# Mutations of an antibody Fv against a Blautia helix-turn-helix protein

The target is a helix-turn-helix domain-containing protein from Blautia.

Target sequence: MEYNKTELKKYNYLIGQKIKVIRDLKGFKQDYVSEKLGISSGHYSNIENGHKTCTLYILIKLCQILDTTPNEILSDCVPLDHDEKETFIIEMQRSLKADEKEFLVAFQMILNKYLEDKR

Starting Fv, numbered sequentially along each chain: VH: QVQLVQSGAEVKKPGSSVKVSCKASGYTFTDYQISWVRQAPGQGLEYLGIINPEVGNPNYNEKFKGRVTITADKSTSTAYMELSSLRSEDTAVYYCARSNFGYRRRSTALDVWGQGTMVTVSS VL: DVVMTQSPLSLPVTLGQPASISCRSSQSLQKLFGKPLFYWFQQRPGQSPRRLIYEVSNRDSGVPDRFSGSGSGTDFTLKISRVEAEDVGVYYCMQVLRRRLTFGQGTKLEIK

Predicted complex (target, then binder):
């Protein structure tokens, strides 16, 4: 798969900053969240700073820990209306490796549940 | 039934400290933050600070920085606000209120308030 | 640093007539997290504040439908379609940014 490296760095930064804002609003410290995720504090700090990519698995777990939605975390990456957000999800599915399909199905089910709750 | 029950009224001298308690019941204490707000007689509402009881990590209004300390005790489901170096201007009713600003639980932000604690500072 | 400015500060109203309270923020509350964290509270004489409206326009359970909230950006409004005697009290707007709560000055609603 051919990535735009500049665009990847941009997304990592935007996602990380959103996670940081949501964590701060919940009043959680980084070490609390990293412990709940089962990753090192350094790894988590690098996700917030945009130095490491937030994987789909970590994104799902963060939504649970921070009591938030993928839409909020990804909102600066897909800052468009409902239909455009659904298009982004489809494009993200196509970008994932085949061995991640089980995660993608679970993620899609979680997103559909959140969209129904917002109705 | 969700309740926040505060400690009783206090009369204090200038320069002393006061510690107000806020005991929670009817919900999982560590799932919500506790905000502290005061109201001087005939005046509006003023934010003091907030704490997450699960982890601590208080945030304070800069106006009171150095004078306010907010804590929480998970074992008793009780939050505390301590204001030091009291002045006559600190005479007010002090409220606690539960807060959750997460996306899914925003409907419960500041939905339950304590009954208020009158603190009178006089010489 | 957000300043919430309410207008009017005193609101005498005839029973059965509509009332409208304005709240303006010193900076836009339009956020990427869906609806702004903007709230309306009622404080009856001698009582603790009671939440009326959460996230701009959502009525709390038990709040009569004569109360409605609206607004976006910097301008927000609480409306009462027909004022009743039980509506007497002080009304506060509030916003949340970075775990800081900022209240408006309050609007005292009185029956003429």
């Amino acid at each position: 798969m051919e990535y735009n490296k500049t665009e990847l760095k941009k997304y990592n930064y935007l996602i990380g900053q959103k996670i940081k804002v949501i964590r701060d609003l919940k009043g959680f410290k980084q070490d609390y969240v990293s412990e709940k995720l089962g990753i090192s504090s350094g790894h988590y700090s690098n996700i917030e700073n945009g130095h490491k990519t937030c994987t789909l698995y970590i994104l799902i777990k963060l939504c649970q820990i921070l009591d938030t939605t993928p839409n909020e975390i990804l909102s600066d990456c897909v800052p468009l209306d409902h239909d455009e957000k659904e298009t982004f999800i489809i494009e993200m599915q196509r970008s994932l490796k085949a061995d991640e399909k089980e995660f993608l199905v679970a993620f899609q089910m979680i997103l559909n549940k959140y969209l129904e709750d917002k109705r | 039934q969700v309740q926040l029950v505060q400690s009783g009224a206090e009369v204090k001298k200038p320069g002393s400290s006061v510690k107000v308690s806020c005991k929670a019941s009817g919900y999982t204490f560590t799932d919500y933050q506790i905000s502290w707000v005061r109201q001087a007689p005939g005046q509006g509402l003023e934010y003091l600070g907030i704490i997450n009881p699960e982890v601590g990590n208080p945030n304070y209004n800069e106006k009171f920085k150095g004078r306010v300390t907010i804590t929480a005790d998970k074992s008793t489901s009780t939050a505390y606000m301590e204001l030091s170096s009291l002045r006559s201007e600190d005479t007010a009713v002090y409220y606690c209120a539960r807060s959750n600003f997460g996306y899914r639980r925003r409907s419960t932000a500041l939905d339950v308030w304590g009954q208020g604690t009158m603190v009178t500072v006089s010489s | 640093d957000v300043v919430m400015t309410q207008s009017p500060l005193s609101l005498p109203v005839t029973l059965g007539q509509p009332a409208s309270i304005s709240c303006r923020s010193s900076q836009s509350l339009q956020k990427l997290f869906g609806k702004p964290l903007f709230y309306w509270f009622q404080q009856r004489p001698g009582q603790s504040p009671r939440r009326l409206i959460y996230e701009v326009s959502n009525r709390d359970s038990g709040v009569p439908d004569r109360f409605s909230g609206s607004g976006s950006g910097t301008d927000f409004t609480l409306k009462i379609s027909r004022v009743e005697a039980e509506d007497v009290g002080v009304y506060y707007c509030m916003q949340v940014l970075r775990r800081r709560l900022t209240f408006g000055q309050g609007t005292k609603l009185e029956i003429k």

All structures and binding effects described here are computed predictions, not experimental findings.

## 1. Heavy Arg106 to Tyr

Changing heavy Arg106 to Tyr gives predicted binding on a par with the starting design. This CDR-H3 arginine forms a salt bridge with target Glu72, whereas tyrosine makes no lasting contact, so the bridge appears to contribute little. The starting design remains the parent sequence, the best so far and the basis for the next mutant.

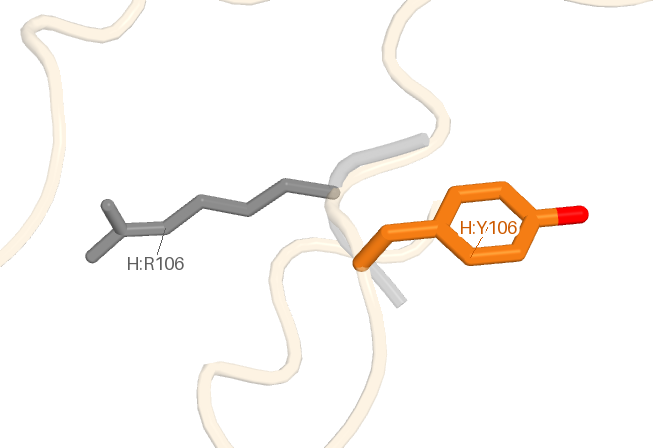
Heavy Arg106 to Tyr, with the old side chain (gray) overlaid on the new (orange) and no target residue (blue in other close-ups) near enough to draw. In every panel, a dashed line is a polar contact in that particular model; the description keeps to bonds found in a majority of the models.

## 2. Light Leu37 to Phe

With light Leu37 to Phe, the modelled interface is about as good as that of the parent sequence. Both side chains rest against target Leu25 from CDR-L1, and the larger ring brings no evident advantage. The salt bridge from heavy Arg106 to target Glu72 disappears, again at no apparent cost. Leucine is retained.

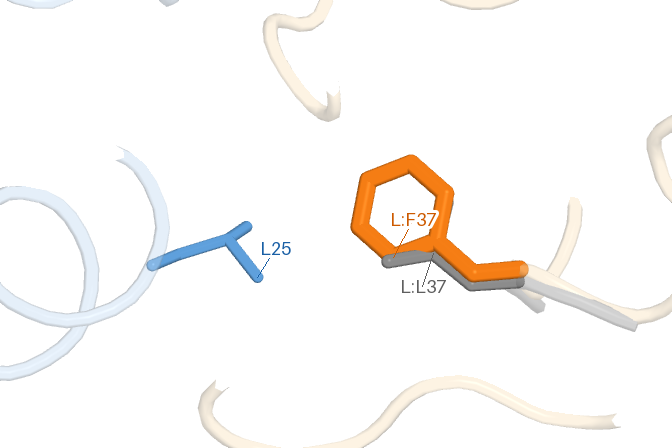
Light Leu37 to Phe beside target Leu25, with the old binder overlaid on the new pose.

## 3. Light Leu101 to Phe

If the binder takes on light Leu101 to Phe, its engagement with the target is expected to improve. Neither residue at this CDR-L3 position makes steady contact with the target, but the backbones of heavy Tyr103 and Arg104 gain hydrogen bonds to target Asp67. The phenylalanine may act indirectly, by settling CDR-H3 against that aspartate. This mutant becomes the parent sequence.

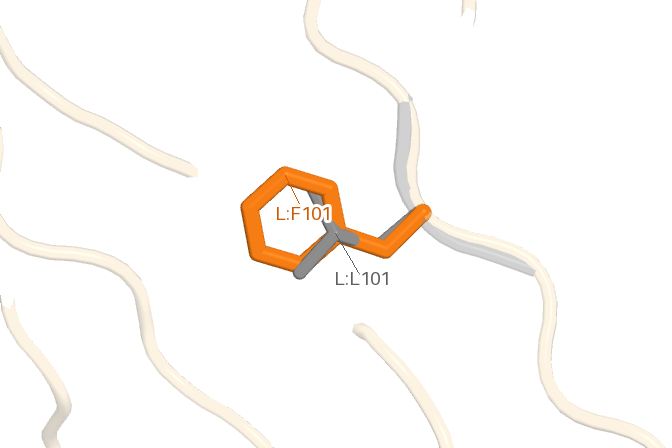
Light Leu101 to Phe, with the old binder overlaid on the new pose and no target residue in range.

## 4. Light Arg98 to Ile

Binding is modelled for light Arg98 to Ile, and the result is a large loss relative to the parent sequence. The CDR-L3 arginine has no persistent target contact, and isoleucine only grazes target Val21 and Asp24. Heavy Gln33 and Asn57 even gain contacts, so the contacts do not explain the loss. One possibility is that a positive charge near the acidic Asp24 is useful. Arginine stays.

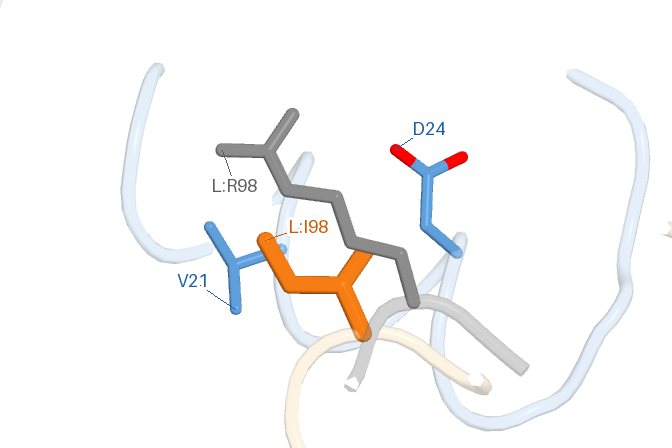
Light Arg98 to Ile with target Val21 and Asp24.

## 5. Heavy Gly102 to Ala

The predicted interface for heavy Gly102 to Ala is worse than that of the parent sequence. This CDR-H3 glycine lightly brushes target Lys26 and Asp67, while alanine packs against Asp67. New contacts appear, including a salt bridge from heavy Arg105 to Asp67, but heavy Tyr103 and Arg104 lose their recently gained backbone hydrogen bonds to it. Even a methyl group may disturb the loop's fit around the aspartate, and the mutation is dropped.

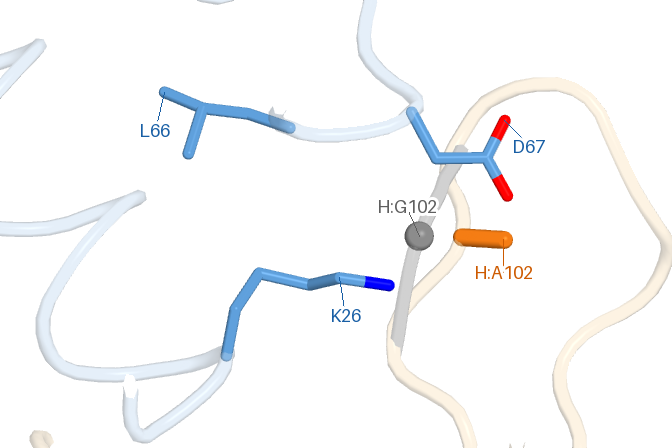
Heavy Gly102 to Ala with target Lys26, Leu66 and Asp67.

## 6. Heavy Asp31 to Asn, Gly102 to Asn, Arg104 to Gly and Thr108 to Ser

If these four mutations are made together, predicted engagement is greatly impaired. Heavy positions 31 and 108 have no steady target contact in either form, and heavy Asn102 touches the target as lightly as glycine does. Heavy Gly104 loses the arginine's packing and backbone hydrogen bond with target Asp67.

The pose shifts, and despite some new contacts, heavy Tyr103 loses its hydrogen bonds to Asp67 and its packing on target Thr69. Loosening of CDR-H3 is a plausible cause, although no single mutation can be blamed. None is kept.

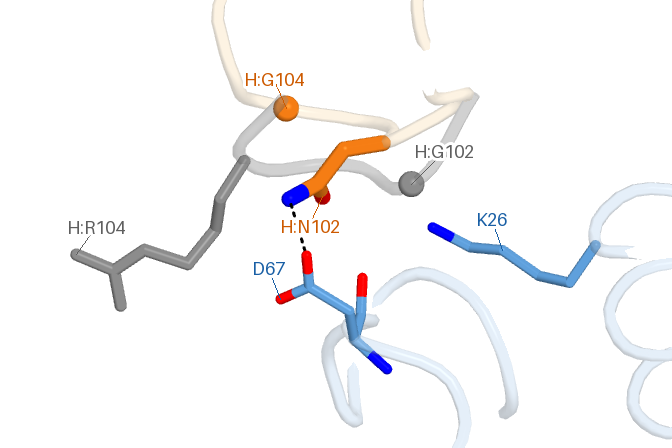
Heavy Arg104 to Gly and Gly102 to Asn with target Lys26 and Asp67, the old binder overlaid on the new pose.

## 7. Heavy Arg105 to His and light Leu97 to His

For heavy Arg105 to His with light Leu97 to His, computed binding shows a gain over the parent sequence. The CDR-H3 arginine hardly reaches target Asp67, whereas the shorter histidine hydrogen bonds to it. Light position 97 has no stable contact before or after, and light Leu32 gains packing on target Lys85. A well-placed hydrogen bond may suit Asp67 better than a loosely held charge, but the two mutations are not tested apart. Both are carried forward.

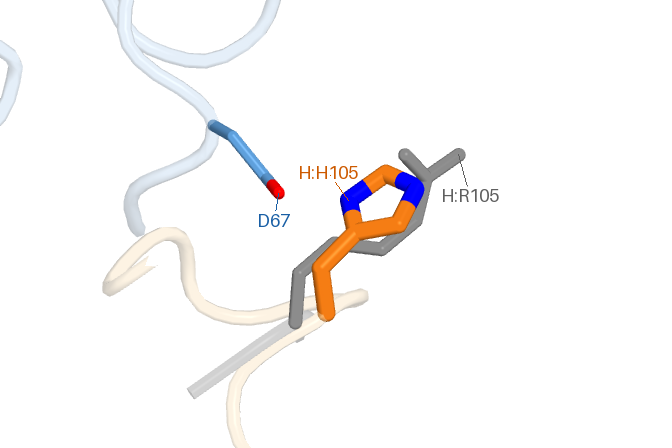
Heavy Arg105 to His with target Asp67.

## 8. Heavy Glu54 to Asp and Phe101 to Leu

With heavy Glu54 to Asp and Phe101 to Leu, the modelled interface is far worse than that of the parent sequence. The CDR-H2 glutamate hydrogen bonds to target Tyr32 and packs against it, while aspartate, one methylene shorter, scarcely reaches it. Heavy Leu101 keeps the phenylalanine's contact with target Leu25.

Some packing is gained elsewhere, but heavy Asn52 leaves target Phe28, light Leu37 leaves Leu25, and heavy Arg104 loses its backbone bond to target Asp67. Reduced reach or bulk at either position could be responsible. The pair is discarded.

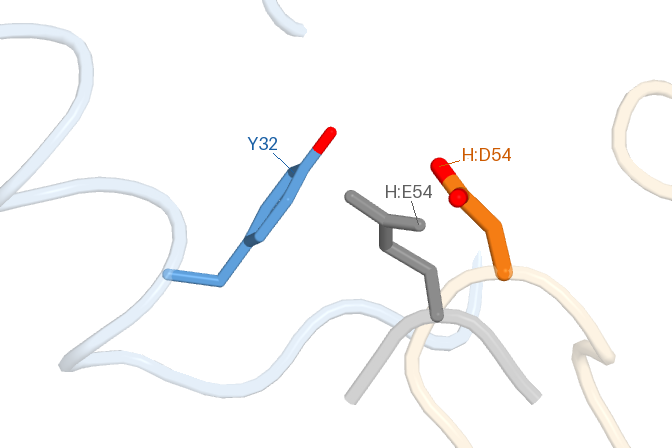
Heavy Glu54 to Asp with target Tyr32.

## 9. Heavy Thr108 to Ser and Ala109 to Val, light Lys31 to Thr and Asp60 to Ala

If the binder adopts this set, its engagement is predicted to be enhanced. Only light Lys31, in CDR-L1, contacts the target steadily, and threonine reduces its salt bridge with target Glu72 to a glancing touch. The pose shifts: light Leu32 moves from target Ser75 and Lys85 onto Leu25 and Glu72, and light Phe33 exchanges target Asn71 for Thr68.

This repacking of hydrophobic side chains may outweigh the lost salt bridge, though which mutation drives it is unknown. All four enter the parent sequence.

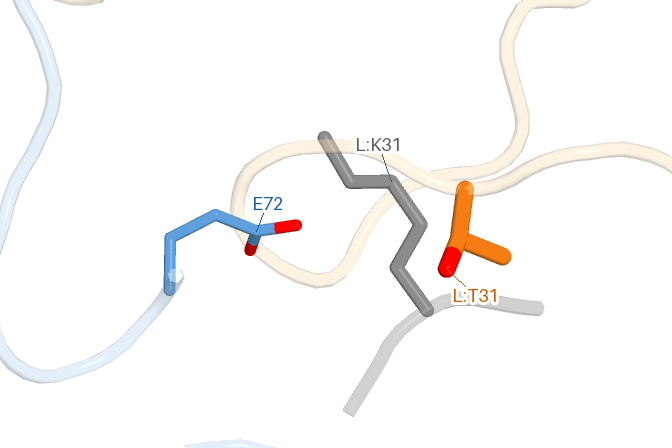
Light Lys31 to Thr with target Glu72.

## 10. Light Phe38 to Leu

Binding is modelled for light Phe38 to Leu, and the result is near parity with the parent sequence. Neither side chain at this CDR-L1 position holds a contact with the target, which may be why a smaller hydrophobic residue is tolerated. Phenylalanine is retained.

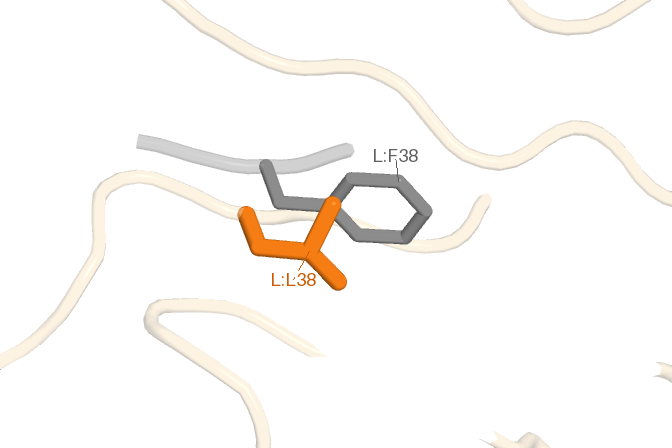
Light Phe38 to Leu, with no target residue near enough to draw.

## 11. Heavy Leu110 to Ala

The predicted interface for heavy Leu110 to Ala roughly equals that of the parent sequence. This CDR-H3 position has no lasting target contact with either residue, and the leucine's bulk seems unnecessary for presenting the loop. The parent sequence is unchanged.

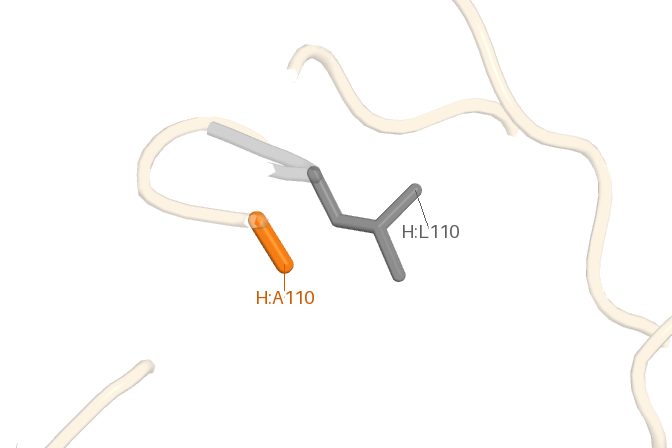
Heavy Leu110 to Ala, with no target residue in range.

## 12. Heavy Gly102 to Pro and Tyr103 to Phe

If the binder takes on heavy Gly102 to Pro and Tyr103 to Phe, engagement is expected to weaken sharply. Proline presses on target Asp67, which glycine only skims. Phenylalanine keeps the backbone-to-backbone hydrogen bond with Asp67 and the packing on target Thr69, and adds Thr68, but the second bond to Asp67 is lost.

In CDR-H2, heavy Asn52 and Glu54 also lose their packing on target Gly27, Phe28 and Tyr32. The alanine mutant makes the loss of glycine a reasonable suspect, but the missing tyrosine hydroxyl may also matter. Neither mutation is kept.

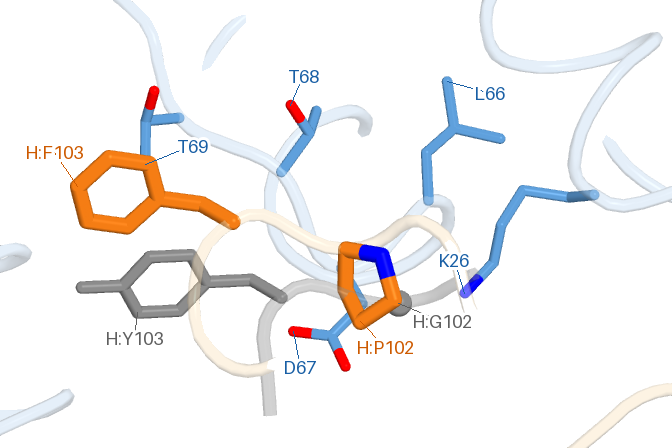
Heavy Tyr103 to Phe and Gly102 to Pro with target Lys26, Leu66, Asp67, Thr68 and Thr69.

## 13. Heavy Glu54 to Trp and Gly102 to Arg

For heavy Glu54 to Trp with Gly102 to Arg, computed binding falls far below that of the parent sequence. The mutant cannot be placed on the target with confidence, so its contacts are unknown. Tryptophan removes the carboxylate that bonds to target Tyr32, and arginine puts a long side chain where glycine lies beside target Lys26, Leu66 and Asp67. Either could spoil the fit, and both are dropped.

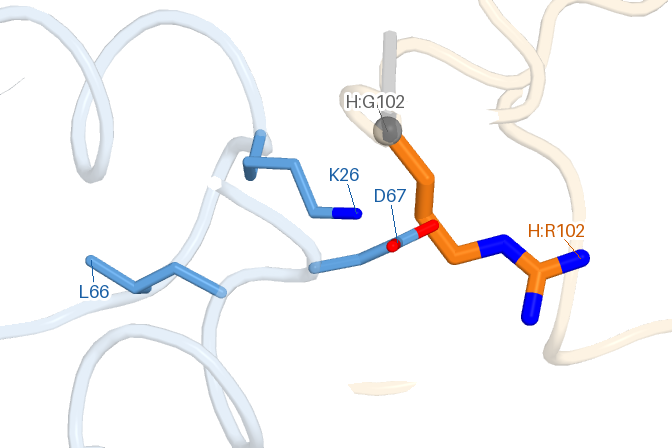
Heavy Gly102 to Arg laid onto the earlier design's pose, with target Lys26, Leu66 and Asp67.

## 14. Heavy Asn57 to Asp

With heavy Asn57 to Asp, the modelled interface is worse than that of the parent sequence. Both residues pack against target Lys29 from CDR-H2, but only asparagine hydrogen bonds to the backbone of target Gly27. Its amide can donate a hydrogen to a backbone carbonyl, which a carboxylate cannot, and the nearby lysine's charge apparently does not compensate. Asparagine stays.

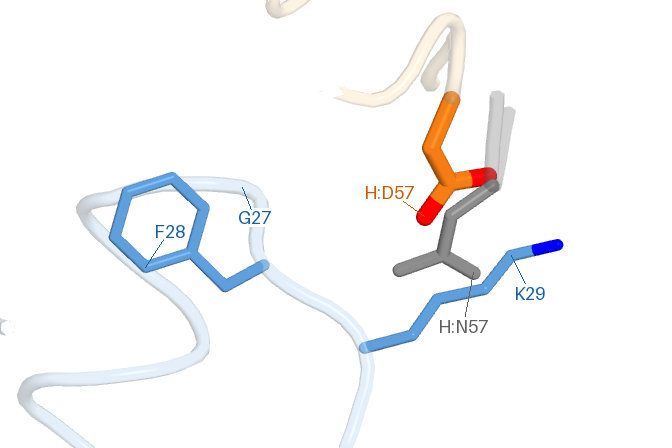
Heavy Asn57 to Asp with target Gly27, Phe28 and Lys29.

## 15. Heavy Glu54 to Ile and Asn57 to Arg, light Gln30 to Tyr and Val96 to Tyr

If all four mutations are introduced, predicted engagement is severely impaired. Heavy Ile54 packs against target Phe28 and Tyr32 but cannot hydrogen bond to the tyrosine. Heavy Arg57 trades the bond to target Gly27 for one to the Phe28 backbone and forms a salt bridge with target Asp24, while bringing its positive charge close to target Arg23.

Light Tyr30 turns faint contact with target Val21 and Leu25 into packing, and light Tyr96 gains a bond to the Leu25 backbone. The lost CDR-H2 hydrogen bonds and the charge repulsion may outweigh these additions. The set is not adopted.

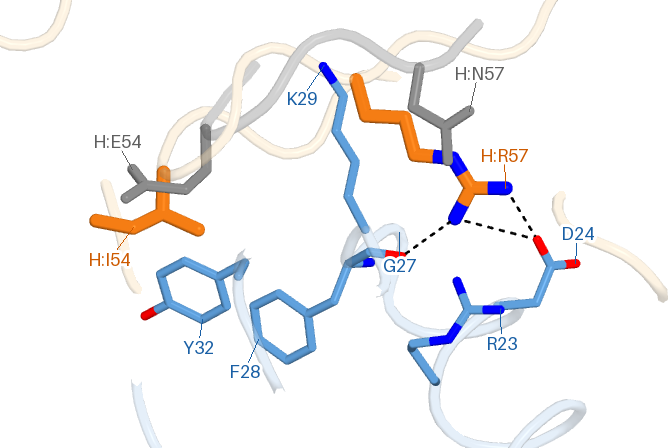
Heavy Asn57 to Arg and Glu54 to Ile with target Arg23, Asp24, Gly27, Phe28, Lys29 and Tyr32.

## 16. Heavy Gly56 to Ala, Asn57 to Gln, Gly102 to Tyr and Arg104 to Tyr

Binding is modelled for this combination, and the result is a large loss relative to the parent sequence. Heavy Ala56 loses a slight contact with target Gly27, and heavy Gln57 bonds to target Lys29 instead of the Gly27 backbone. Heavy Tyr102 packs against target Lys26 and Asp67, while heavy Tyr104 gives up the arginine's backbone bond and packing at Asp67.

The pose shifts, and heavy Asn52 and Glu54 lose their packing. Both loops seem disturbed, though the individual effects cannot be separated. The parent sequence stands.

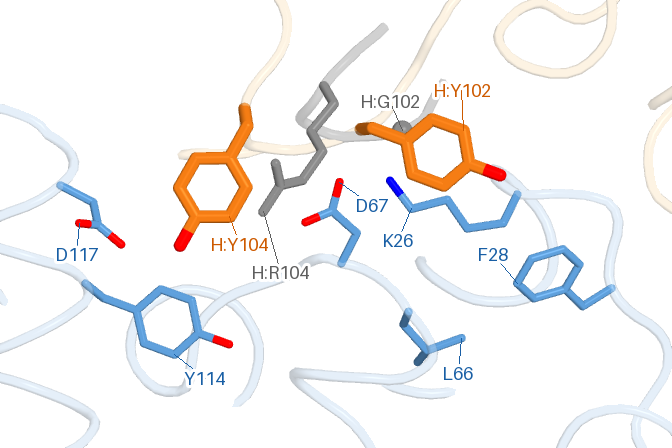
Heavy Arg104 to Tyr and Gly102 to Tyr with target Lys26, Phe28, Leu66, Asp67, Tyr114 and Asp117.

## Final design and target preferences

The best design is that of mutant 9: VH: QVQLVQSGAEVKKPGSSVKVSCKASGYTFTDYQISWVRQAPGQGLEYLGIINPEVGNPNYNEKFKGRVTITADKSTSTAYMELSSLRSEDTAVYYCARSNFGYRHRSSVLDVWGQGTMVTVSS VL: DVVMTQSPLSLPVTLGQPASISCRSSQSLQTLFGKPLFYWFQQRPGQSPRRLIYEVSNRASGVPDRFSGSGSGTDFTLKISRVEAEDVGVYYCMQVHRRRFTFGQGTKLEIK

It carries heavy Arg105 to His, Thr108 to Ser and Ala109 to Val, with light Lys31 to Thr, Asp60 to Ala, Leu97 to His and Leu101 to Phe. It is predicted to bind far better than the starting design, and its interface is modelled with confidence.

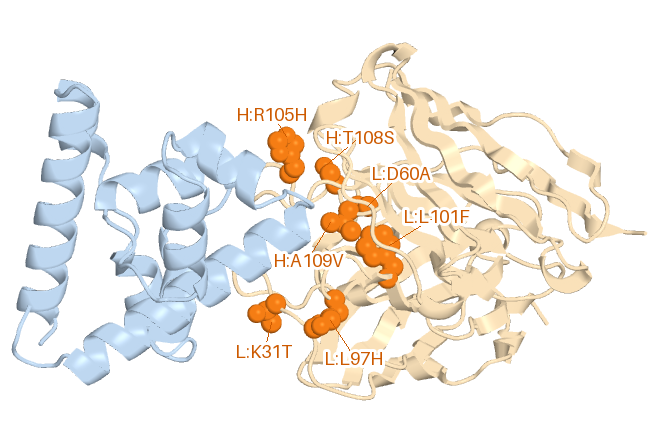
The final complex, with the target pale blue, the binder pale orange and side chains that differ from the start as orange spheres.

The predictions favor a binder that hydrogen bonds closely to two target loops. At target Asp67, the bonds come from the backbones of heavy Tyr103 and Arg104 and from heavy His105. Glycine is preferred at heavy position 102, since every mutant replacing it fares worse, although only alanine is tested alone. Along target Leu25 to Lys29, the amides of heavy Gln33, Asn52 and Asn57 bond to the backbone, while heavy Glu54 has the length and polarity to reach target Tyr32.

Hydrophobic side chains complete the modelled interface. Heavy Phe101 and light Leu32 and Leu37 cover target Leu25, heavy Val55 meets target Phe28 and Tyr32, and light Phe33 lies against target Thr68 and Glu72. Arginine appears to suit target Asp24, which in the final design forms a salt bridge with light Arg98 and a backbone hydrogen bond with light Arg99. Salt bridges to target Glu72 seem dispensable, and a residue outside the contact surface, such as light Phe101, can still help.

The predictions argue against adding bulk at heavy position 102, placing an acid at heavy position 57, replacing light Arg98 with a hydrophobic residue, or giving up the hydrogen bonds to target Gly27, Tyr32 and Asp67 for extra packing.